Side-chain preferences of an antibody Fv modelled against RsbRA

The target is the bacterial RsbT co-antagonist protein RsbRA, and the sequence used may represent a single domain of it. The binder is an antibody Fv.

Target sequence: MKLWDGVLALPMIGTLDSQRTQVVMESLLQRIVDTGSEIAIIDITSVPTVDTLVAQHLLKTVTAIRLMGADAIISGVRPQIAQTIVHLGLDLQGIVTKANLADALGLALKRTGLTVTQAMR

Starting binder: VH: QVQLVESGGNVVQPGRSLRLSCTASGFLSKNDLIHWVRQAPDKGLEWVAIISIDGKFQFYADSVKGRFTISRDNSKDTLYLQMNSLRAEDTAVYYCAKLDISDYTPSGMDVWGQGTTVTVSS VL: DIQMTQSPSTLSASVGDRVTITCRASQSIDDALAWYQQKPGKAPKLLIYKASTLESGVPSRFSGSGSGTEFTLTISGLQPDDFATYYCQQDYKGITFGQGTKVEIK

Backbone model:
Amino acid sequence: MKLWDGVLALPMIGTLDSQRTQVVMESLLQRIVDTGSEIAIIDITSVPTVDTLVAQHLLKTVTAIRLMGADAIISGVRPQIAQTIVHLGLDLQGIVTKANLADALGLALKRTGLTVTQAMR
Amino acid sequence: QVQLVESGGNVVQPGRSLRLSCTASGFLSKNDLIHWVRQAPDKGLEWVAIISIDGKFQFYADSVKGRFTISRDNSKDTLYLQMNSLRAEDTAVYYCAKLDISDYTPSGMDVWGQGTTVTVSS
Amino acid sequence: DIQMTQSPSTLSASVGDRVTITCRASQSIDDALAWYQQKPGKAPKLLIYKASTLESGVPSRFSGSGSGTEFTLTISGLQPDDFATYYCQQDYKGITFGQGTKVEIK
């Protein structure tokens, strides 16, 4: 869903499995291409747990978004989910995370505003 | 044990089109990404385009966006770079290269072809 | 785009020397940096990825360090086979290369 010029947000709701996660992530990547978005927010606030395969798909999608030249932000990363990802041996370093969607949107607005001002000069 | 071989390089006039091929031998996993990287004479390396092995995702450098198209032939282990509206500054050796995504983060371009030369001149 | 700047552009050294090449990023790229070696008429060869991880089959005299905006490639005990051009490359956001550092025999 497009929230702002250059910003997409994907709220994920309910229990996720690997297959559903893959389909949703492919749809997000296609939307970024179609809209030319500079920032994608993946909100997992309403996701109760994250298993290994779902965590791997999230990381793979962040990598793909970055290779496209866009920023990726994961919002709604509760301490329990962060701890689970660390225990699975997955590297959260270099991934921008925010506790909630509002903070992620705040960062996105800051980055989009700075980018637009620089380009208009 | 993946090997990449480029072909299709030629001498062409500005404004013309050319199609490069990259043929892969050996198994490429779904996590591998193929890049086109070019190097102008006596210059450094410049990334051009990237495609996933399943062909679903393609990205381009700003310098070539709208003029170049990367694609995959479903019947062969061959990827293509269609280059339209060629300019003198597109003159380069064109490499295809495989990016390994270990642990779902990039692990460098570990396999390169030997390159194919494109010269754009009057 | 994230710009990558290497220094020096050219470096003269003797066999056995310790050589250091620097790569600077225009913004933080965490550890998303690779180093390549290229000899005339040949394709680049991956040496190091994720700033400090040595690619399989690369001699241990090559090492990488750094994070954020400043990175180094070090060759300890330079060998005749090491005279080449070296490139850094970021893959944190998009993909961009440094302009190269040529290591020449003194």

The site is largely helical. Its helices present E26 and Q30, and a mixed hydrophobic and basic stretch comprising L59, K60, T63, R66, L67 and M68. Loop residues G69, A70, L90, Q93 and G94 and the strand residue D71 adjoin them. Numbering is sequential along each chain; binder residues are marked VH or VL, and unmarked residues belong to the target.

Every structure here, like every gain, loss or lack of change in binding, is computed rather than measured. Each variant is compared with the template, the best design up to that point.

1. The first variant combines VH N31D/T105S with VL D31S. VH N31, in CDR-H1, hydrogen-bonds to K60, VH T105 grazes T63, and VL D31 has no steady contact. The swaps are predicted to enhance affinity, and all are carried into the new template. VH D31 forms a salt bridge with K60, while the serines change no contacts. Charge pairing is the likeliest benefit, although it is not isolated and VH K30 now also lies near the like-charged K60.

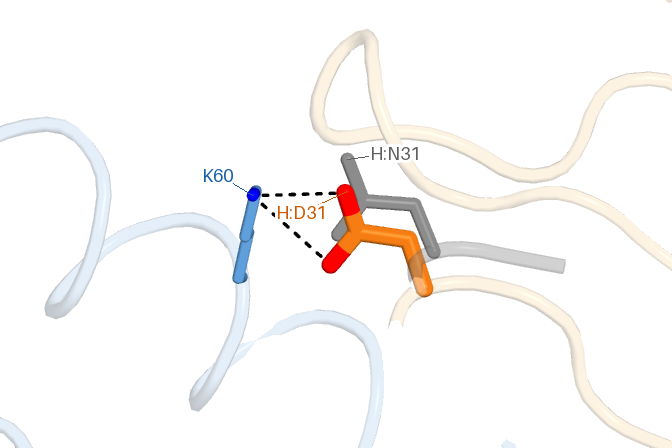
VH N31D beside K60, with the old side chain gray, the new one orange and the target's residues blue. Dashes in these pictures mark polar contacts in a single prediction; the description keeps to bonds found in a majority of the models.

2. VH Y104D/S105L/P106R rewrites part of CDR-H3. VH Y104 hydrogen-bonds to Q56, rests against Q56, L59, K60 and L90, and bonds to T63 through its backbone; VH S105 brushes T63, and VH P106 covers T63 and L67. These swaps are predicted to be highly detrimental to binding. VH L105 reaches L59, but VH D104 holds no steady contact and VH R106 approaches R66. Lost packing and charge repulsion probably both contribute.

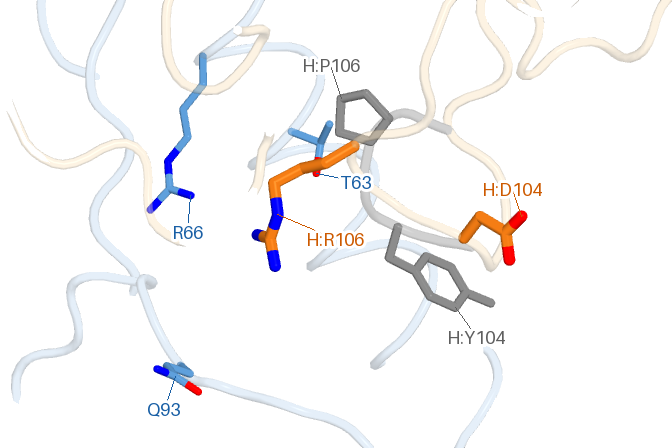
VH Y104D/P106R with T63, R66 and Q93, the old binder laid onto the new pose.

3. VH S105T and VL S31D restore the starting residues and are joined by VL K93L. VH S105 skims T63, VL S31 has no steady partner, and VL K93, in CDR-L3, lies along G69, A70 and D71, forming a salt bridge with the last. Predicted affinity decreases relative to the template. The binder adopts a different pose, with VL L93 against Q56, L59 and K60, VH T105 bonded to E26 and VL D31 grazing Q22. The salt bridge may help hold the original orientation.

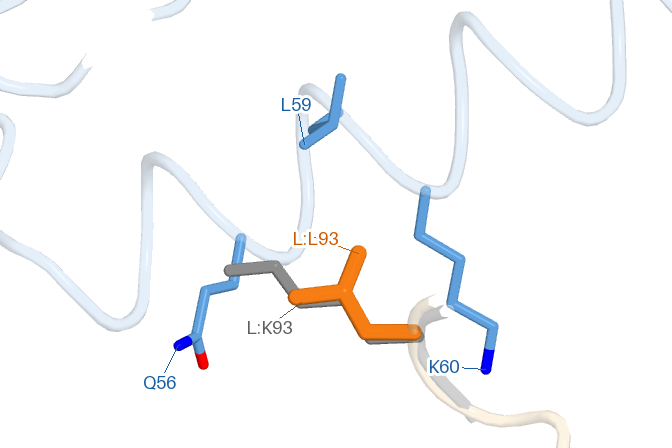
VL K93L with Q56, L59 and K60, the old binder laid onto the new pose.

4. Next come VH K56H/D103V and VL I95H. VH K56, in CDR-H2, forms a salt bridge with E26, VH D103 has no steady contact, and VL I95 sits against L67. The modelled binder engages the target less tightly than the template does. VH H56 loses E26, and VH V103 finds no partner. VL H95 keeps L67 and bonds to its backbone, but VH L99 loses its packing there. The lost charge pair or the more polar surroundings of L67 could be responsible.

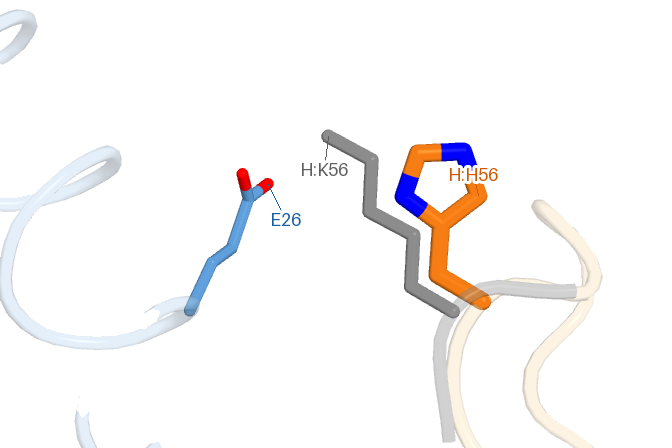
VH K56H shown with E26.

5. VH Y104P is paired with VL D30Y. The old tyrosine spans Q56, L59, K60 and L90, whereas the aspartate, in CDR-L1, only brushes Q93 and G94. The complex shows improved predicted binding, and this variant becomes the template. VH P104 gives up Q56 and L90 but keeps L59, K60 and the backbone bond to T63. VL Y30 packs against Q93 and G94, while VL Y92 gains packing with G94 and VH F59 with G69. Proline may stiffen CDR-H3 while the new ring covers the target loop, but their contributions cannot be separated.

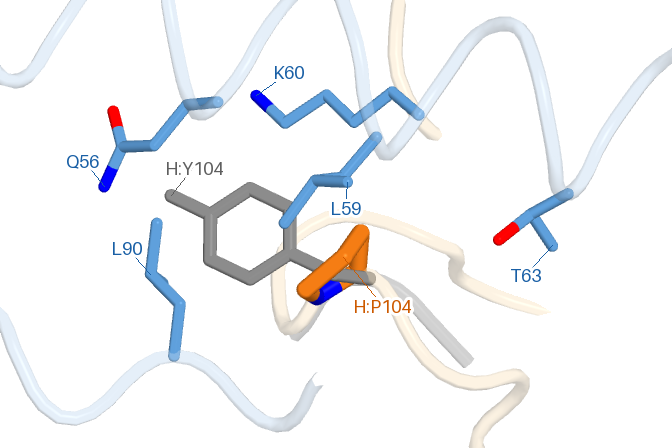
VH Y104P among Q56, L59, K60, T63 and L90.

6. In VH D54N/F59D with VL Y30W, the outgoing VH D54 lies near the like-charged E26, VH F59 covers M68 and G69, and VL Y30 covers Q93 and G94. The swaps are roughly neutral for predicted affinity and are not kept. VH N54 hydrogen-bonds to E26, VH D59 retains only M68, and VL W30 preserves the tyrosine's contacts. Relief of repulsion may offset reduced packing, and a different aromatic appears tolerable at VL 30.

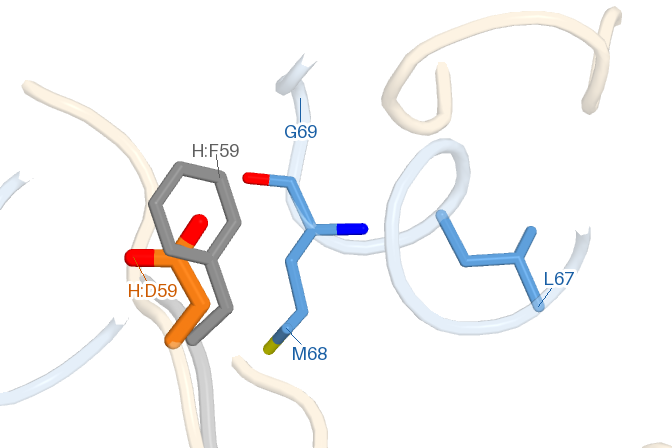
VH F59D with L67, M68 and G69.

7. VH P104W and VL Y30K replace the proline against L59 and K60 and the tyrosine against Q93 and G94. The pair is predicted to be strongly detrimental to binding. VH W104 extends to Q56 and L90, but VL K30 scarcely reaches G94, and the packing of VL Y92 with G94 and VH F59 with G69 disappears. A broader footprint at VH 104 apparently cannot make up for losing the proline and the VL ring.

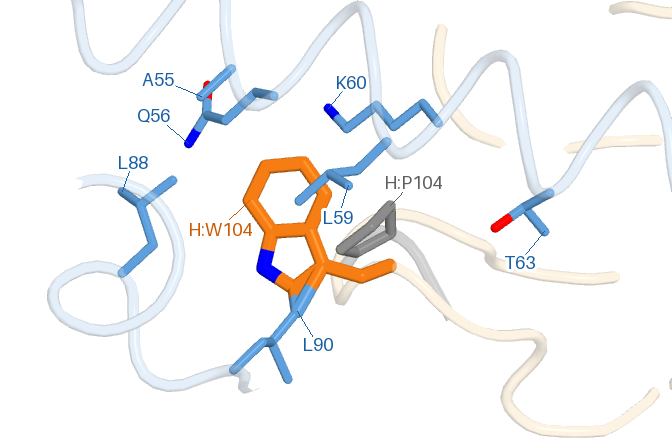
VH P104W with Q56, L59, K60, T63 and L90.

8. VH L99W/P104F alters CDR-H3 alone, where the leucine grazes L67 and the proline meets L59 and K60. Computed affinity falls sharply from that of the template. VH W99 packs against L67, VH F104 adds Q56 and L90, and VH F59 trades G69 for L67. These added contacts do not explain the loss; the bulkier rings may strain the loop, or the proline's rigidity may be missed.

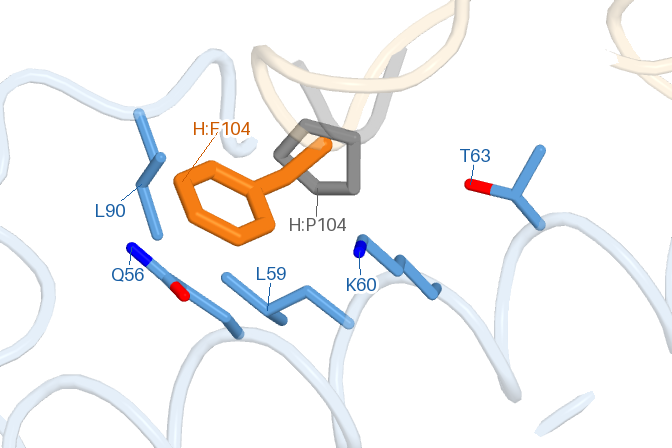
VH P104F with Q56, L59, K60, T63 and L90.

9. VH K56E/F57D changes the CDR-H2 lysine paired with E26 and the phenylalanine resting on M68. This binder is expected to engage the target less tightly than the template. VH E56 merely brushes Q30, VH D57 lies against L29, and VH F59 exchanges G69 for V33. Added negative charge near E26, with a carboxylate beside a leucine, is plausibly a poor match.

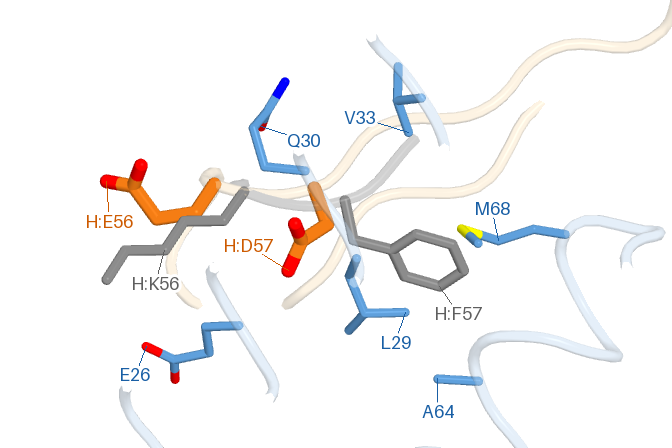
VH K56E/F57D with E26, L29, Q30 and M68.

10. In VH F57Y/D103S/P104R, the original residues respectively contact M68, graze L90, and pack against L59 and K60. The complex shows severely impaired predicted binding. VH Y57 moves to L29, VH S103 has no steady partner, and VH R104 keeps L59 and the T63 backbone bond but loses K60. A flexible cation probably suits this leucine- and lysine-lined surface poorly, though the departure from M68 may also matter.

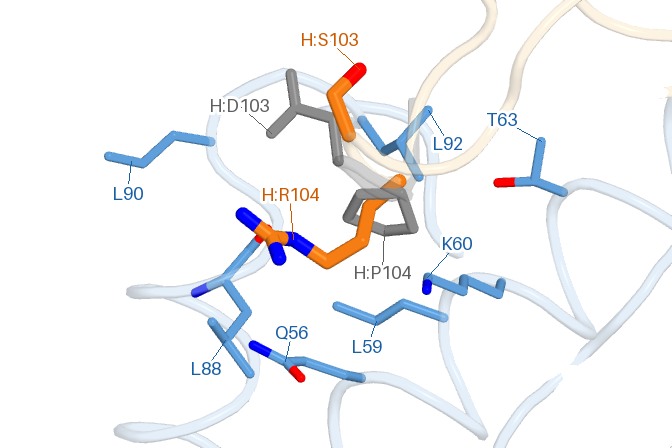
VH D103S/P104R with Q56, L59, K60, T63 and L90.

11. VH K30E/K56G/Q58K replaces a lysine near K60, the lysine paired with E26, and a glutamine that skims V33. The swaps are predicted to be about neutral for affinity, and the template stands. VH E30 has no steady contact, VH G56 brushes Q30, and VH K58 still skims V33. VH S105 gains a bond to the D91 backbone, while VL Y92 loses its backbone bond to R66 and its G94 packing. The E26 salt bridge thus seems dispensable here, perhaps because repulsion at K60 is relieved as well.

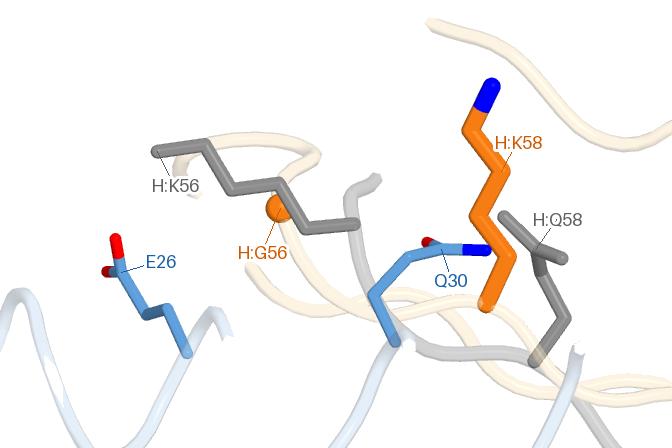
VH K56G/Q58K with E26 and Q30.

12. VH D31T/K56S/S102V affects the salt bridges to K60 and E26, together with a serine that grazes K60. The combination is predicted to be highly detrimental to binding. VH T31 and VH V102 make only glancing contact with K60, as VH S56 does with E26, and VH I101 loses T63. Since variant 11 tolerates losing the E26 pair, suspicion falls more on the K60 bridge and the disturbed CDR-H3 packing.

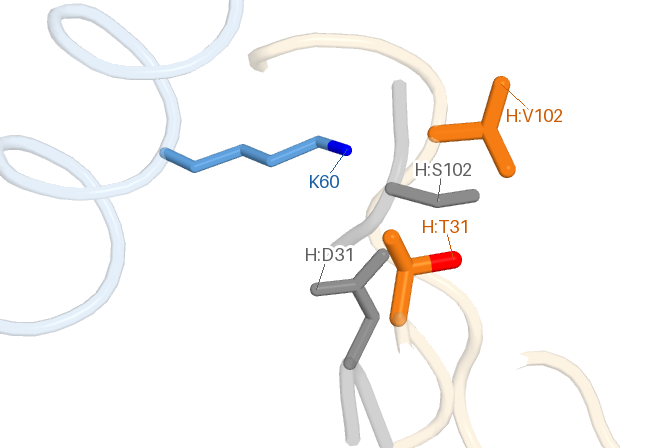
VH D31T/S102V beside K60.

13. VH P104Y, a return to the starting residue, accompanies VL K93L. The proline meets L59 and K60, and the lysine pairs with D71. Modelled affinity decreases relative to the template. VH Y104 regains Q56 and L90 but not L59, and VL L93 keeps the packing along G69, A70 and D71 without the salt bridge. Both variants bearing VL K93L fare worse, which suggests that the charge matters, although the proline is also removed here.

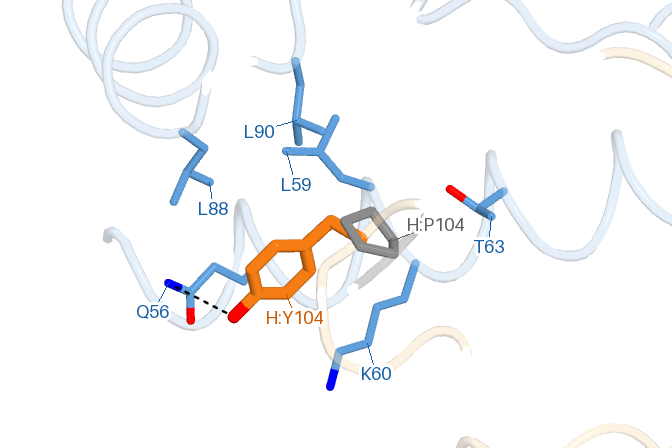
VH P104Y with Q56, L59, K60, T63 and L90.

14. VH K30Q is combined with VL Y92D/G94H. VH K30 lies near K60; VL Y92 packs against and hydrogen-bonds to both R66 and G94, and VL G94 bonds backbone to backbone with R66. The binder is predicted to engage the target far less tightly than the template does. VH Q30 brushes Q22. Both backbone bonds to R66 survive, VL D92 adds a salt bridge to it, and VL H94 meets G69. However, VL D92 loses G94, VL Y30 loses Q93 and VH P104 loses K60, so the new charge pair seemingly cannot replace a close fit.

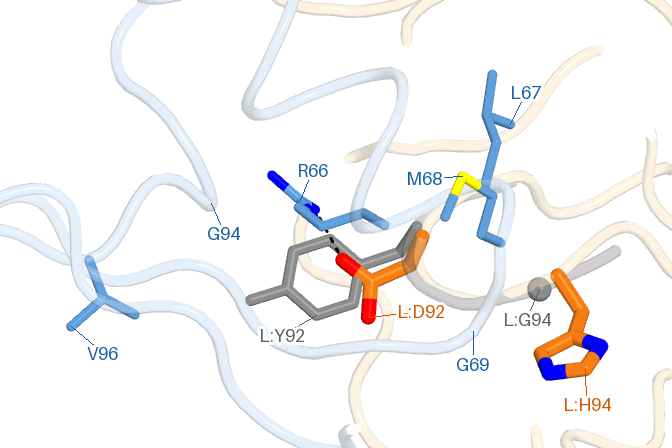
VL Y92D/G94H with R66, L67, G69 and G94.

15. VH D54Y/K56R/I101R changes the aspartate near E26, the lysine paired with it, and the isoleucine against T63. The complex shows impaired computed binding. VH Y54 grazes E26, and VH R56 rests against it without a salt bridge. VH R101 leaves T63 to lie along K60 and bond to its backbone. Exchanging compact hydrophobic packing for a cation beside a lysine may account for part of the decline.

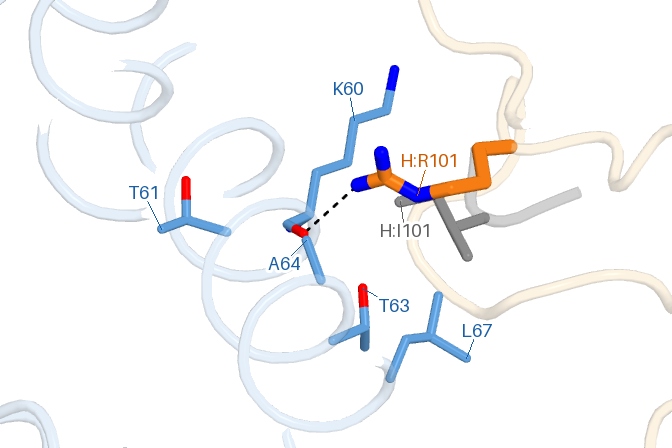
VH I101R with K60, T63 and L67.

16. VH I101S is joined by VL Y30T/S31L. The isoleucine contacts T63, the tyrosine covers Q93 and G94, and the serine brushes Q93. These swaps greatly reduce predicted affinity. VH S101 only skims K60, VL T30 retains G94 alone, and VL L31 still just brushes Q93. Smaller side chains at VH 101 and VL 30 probably leave both patches poorly covered.

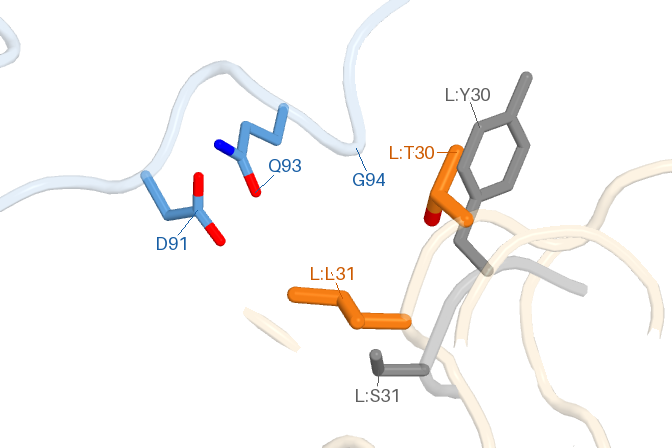
VL Y30T/S31L with D91, Q93 and G94.

The best design overall is variant 5, which carries VH N31D/Y104P/T105S and VL D30Y/D31S. It is predicted to bind far better than the starting Fv, with moderate confidence in the modelled interface.

Final binder: VH: QVQLVESGGNVVQPGRSLRLSCTASGFLSKDDLIHWVRQAPDKGLEWVAIISIDGKFQFYADSVKGRFTISRDNSKDTLYLQMNSLRAEDTAVYYCAKLDISDPSPSGMDVWGQGTTVTVSS VL: DIQMTQSPSTLSASVGDRVTITCRASQSIYSALAWYQQKPGKAPKLLIYKASTLESGVPSRFSGSGSGTEFTLTISGLQPDDFATYYCQQDYKGITFGQGTKVEIK

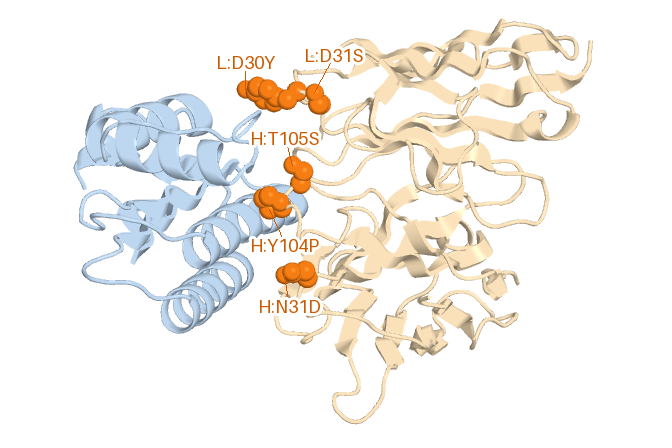
The final complex, with the target pale blue, the binder pale orange and the side chains that differ from the start as orange spheres.

Because every variant combines swaps, the preferences of individual positions remain inferences. Along the central helix, the predictions favor an acid at VH 31 to pair with K60, proline at VH 104 against L59 and K60, and compact nonpolar residues at VH 101, VH 106 and VL 95 to cover T63 and L67. At the neighbouring loops they favor tyrosine or tryptophan at VL 30 over Q93 and G94, lysine at VL 93 opposite D71, and VL Y92 and VL G94 fitted against R66. CDR-H2 appears more forgiving: phenylalanine at VH 57 suits M68, but VH F59 and the VH K56 bridge to E26 can each be lost in some combinations.

The predictions disfavor bulky or charged residues at VH 104, polar residues at VH 101, loss of the ring at VL 30 or VL 92, added positive charge beside K60 or R66, and added negative charge beside E26. They favor a compact CDR-H3 flanked by matched charges and aromatic cover over simply accumulating contacts.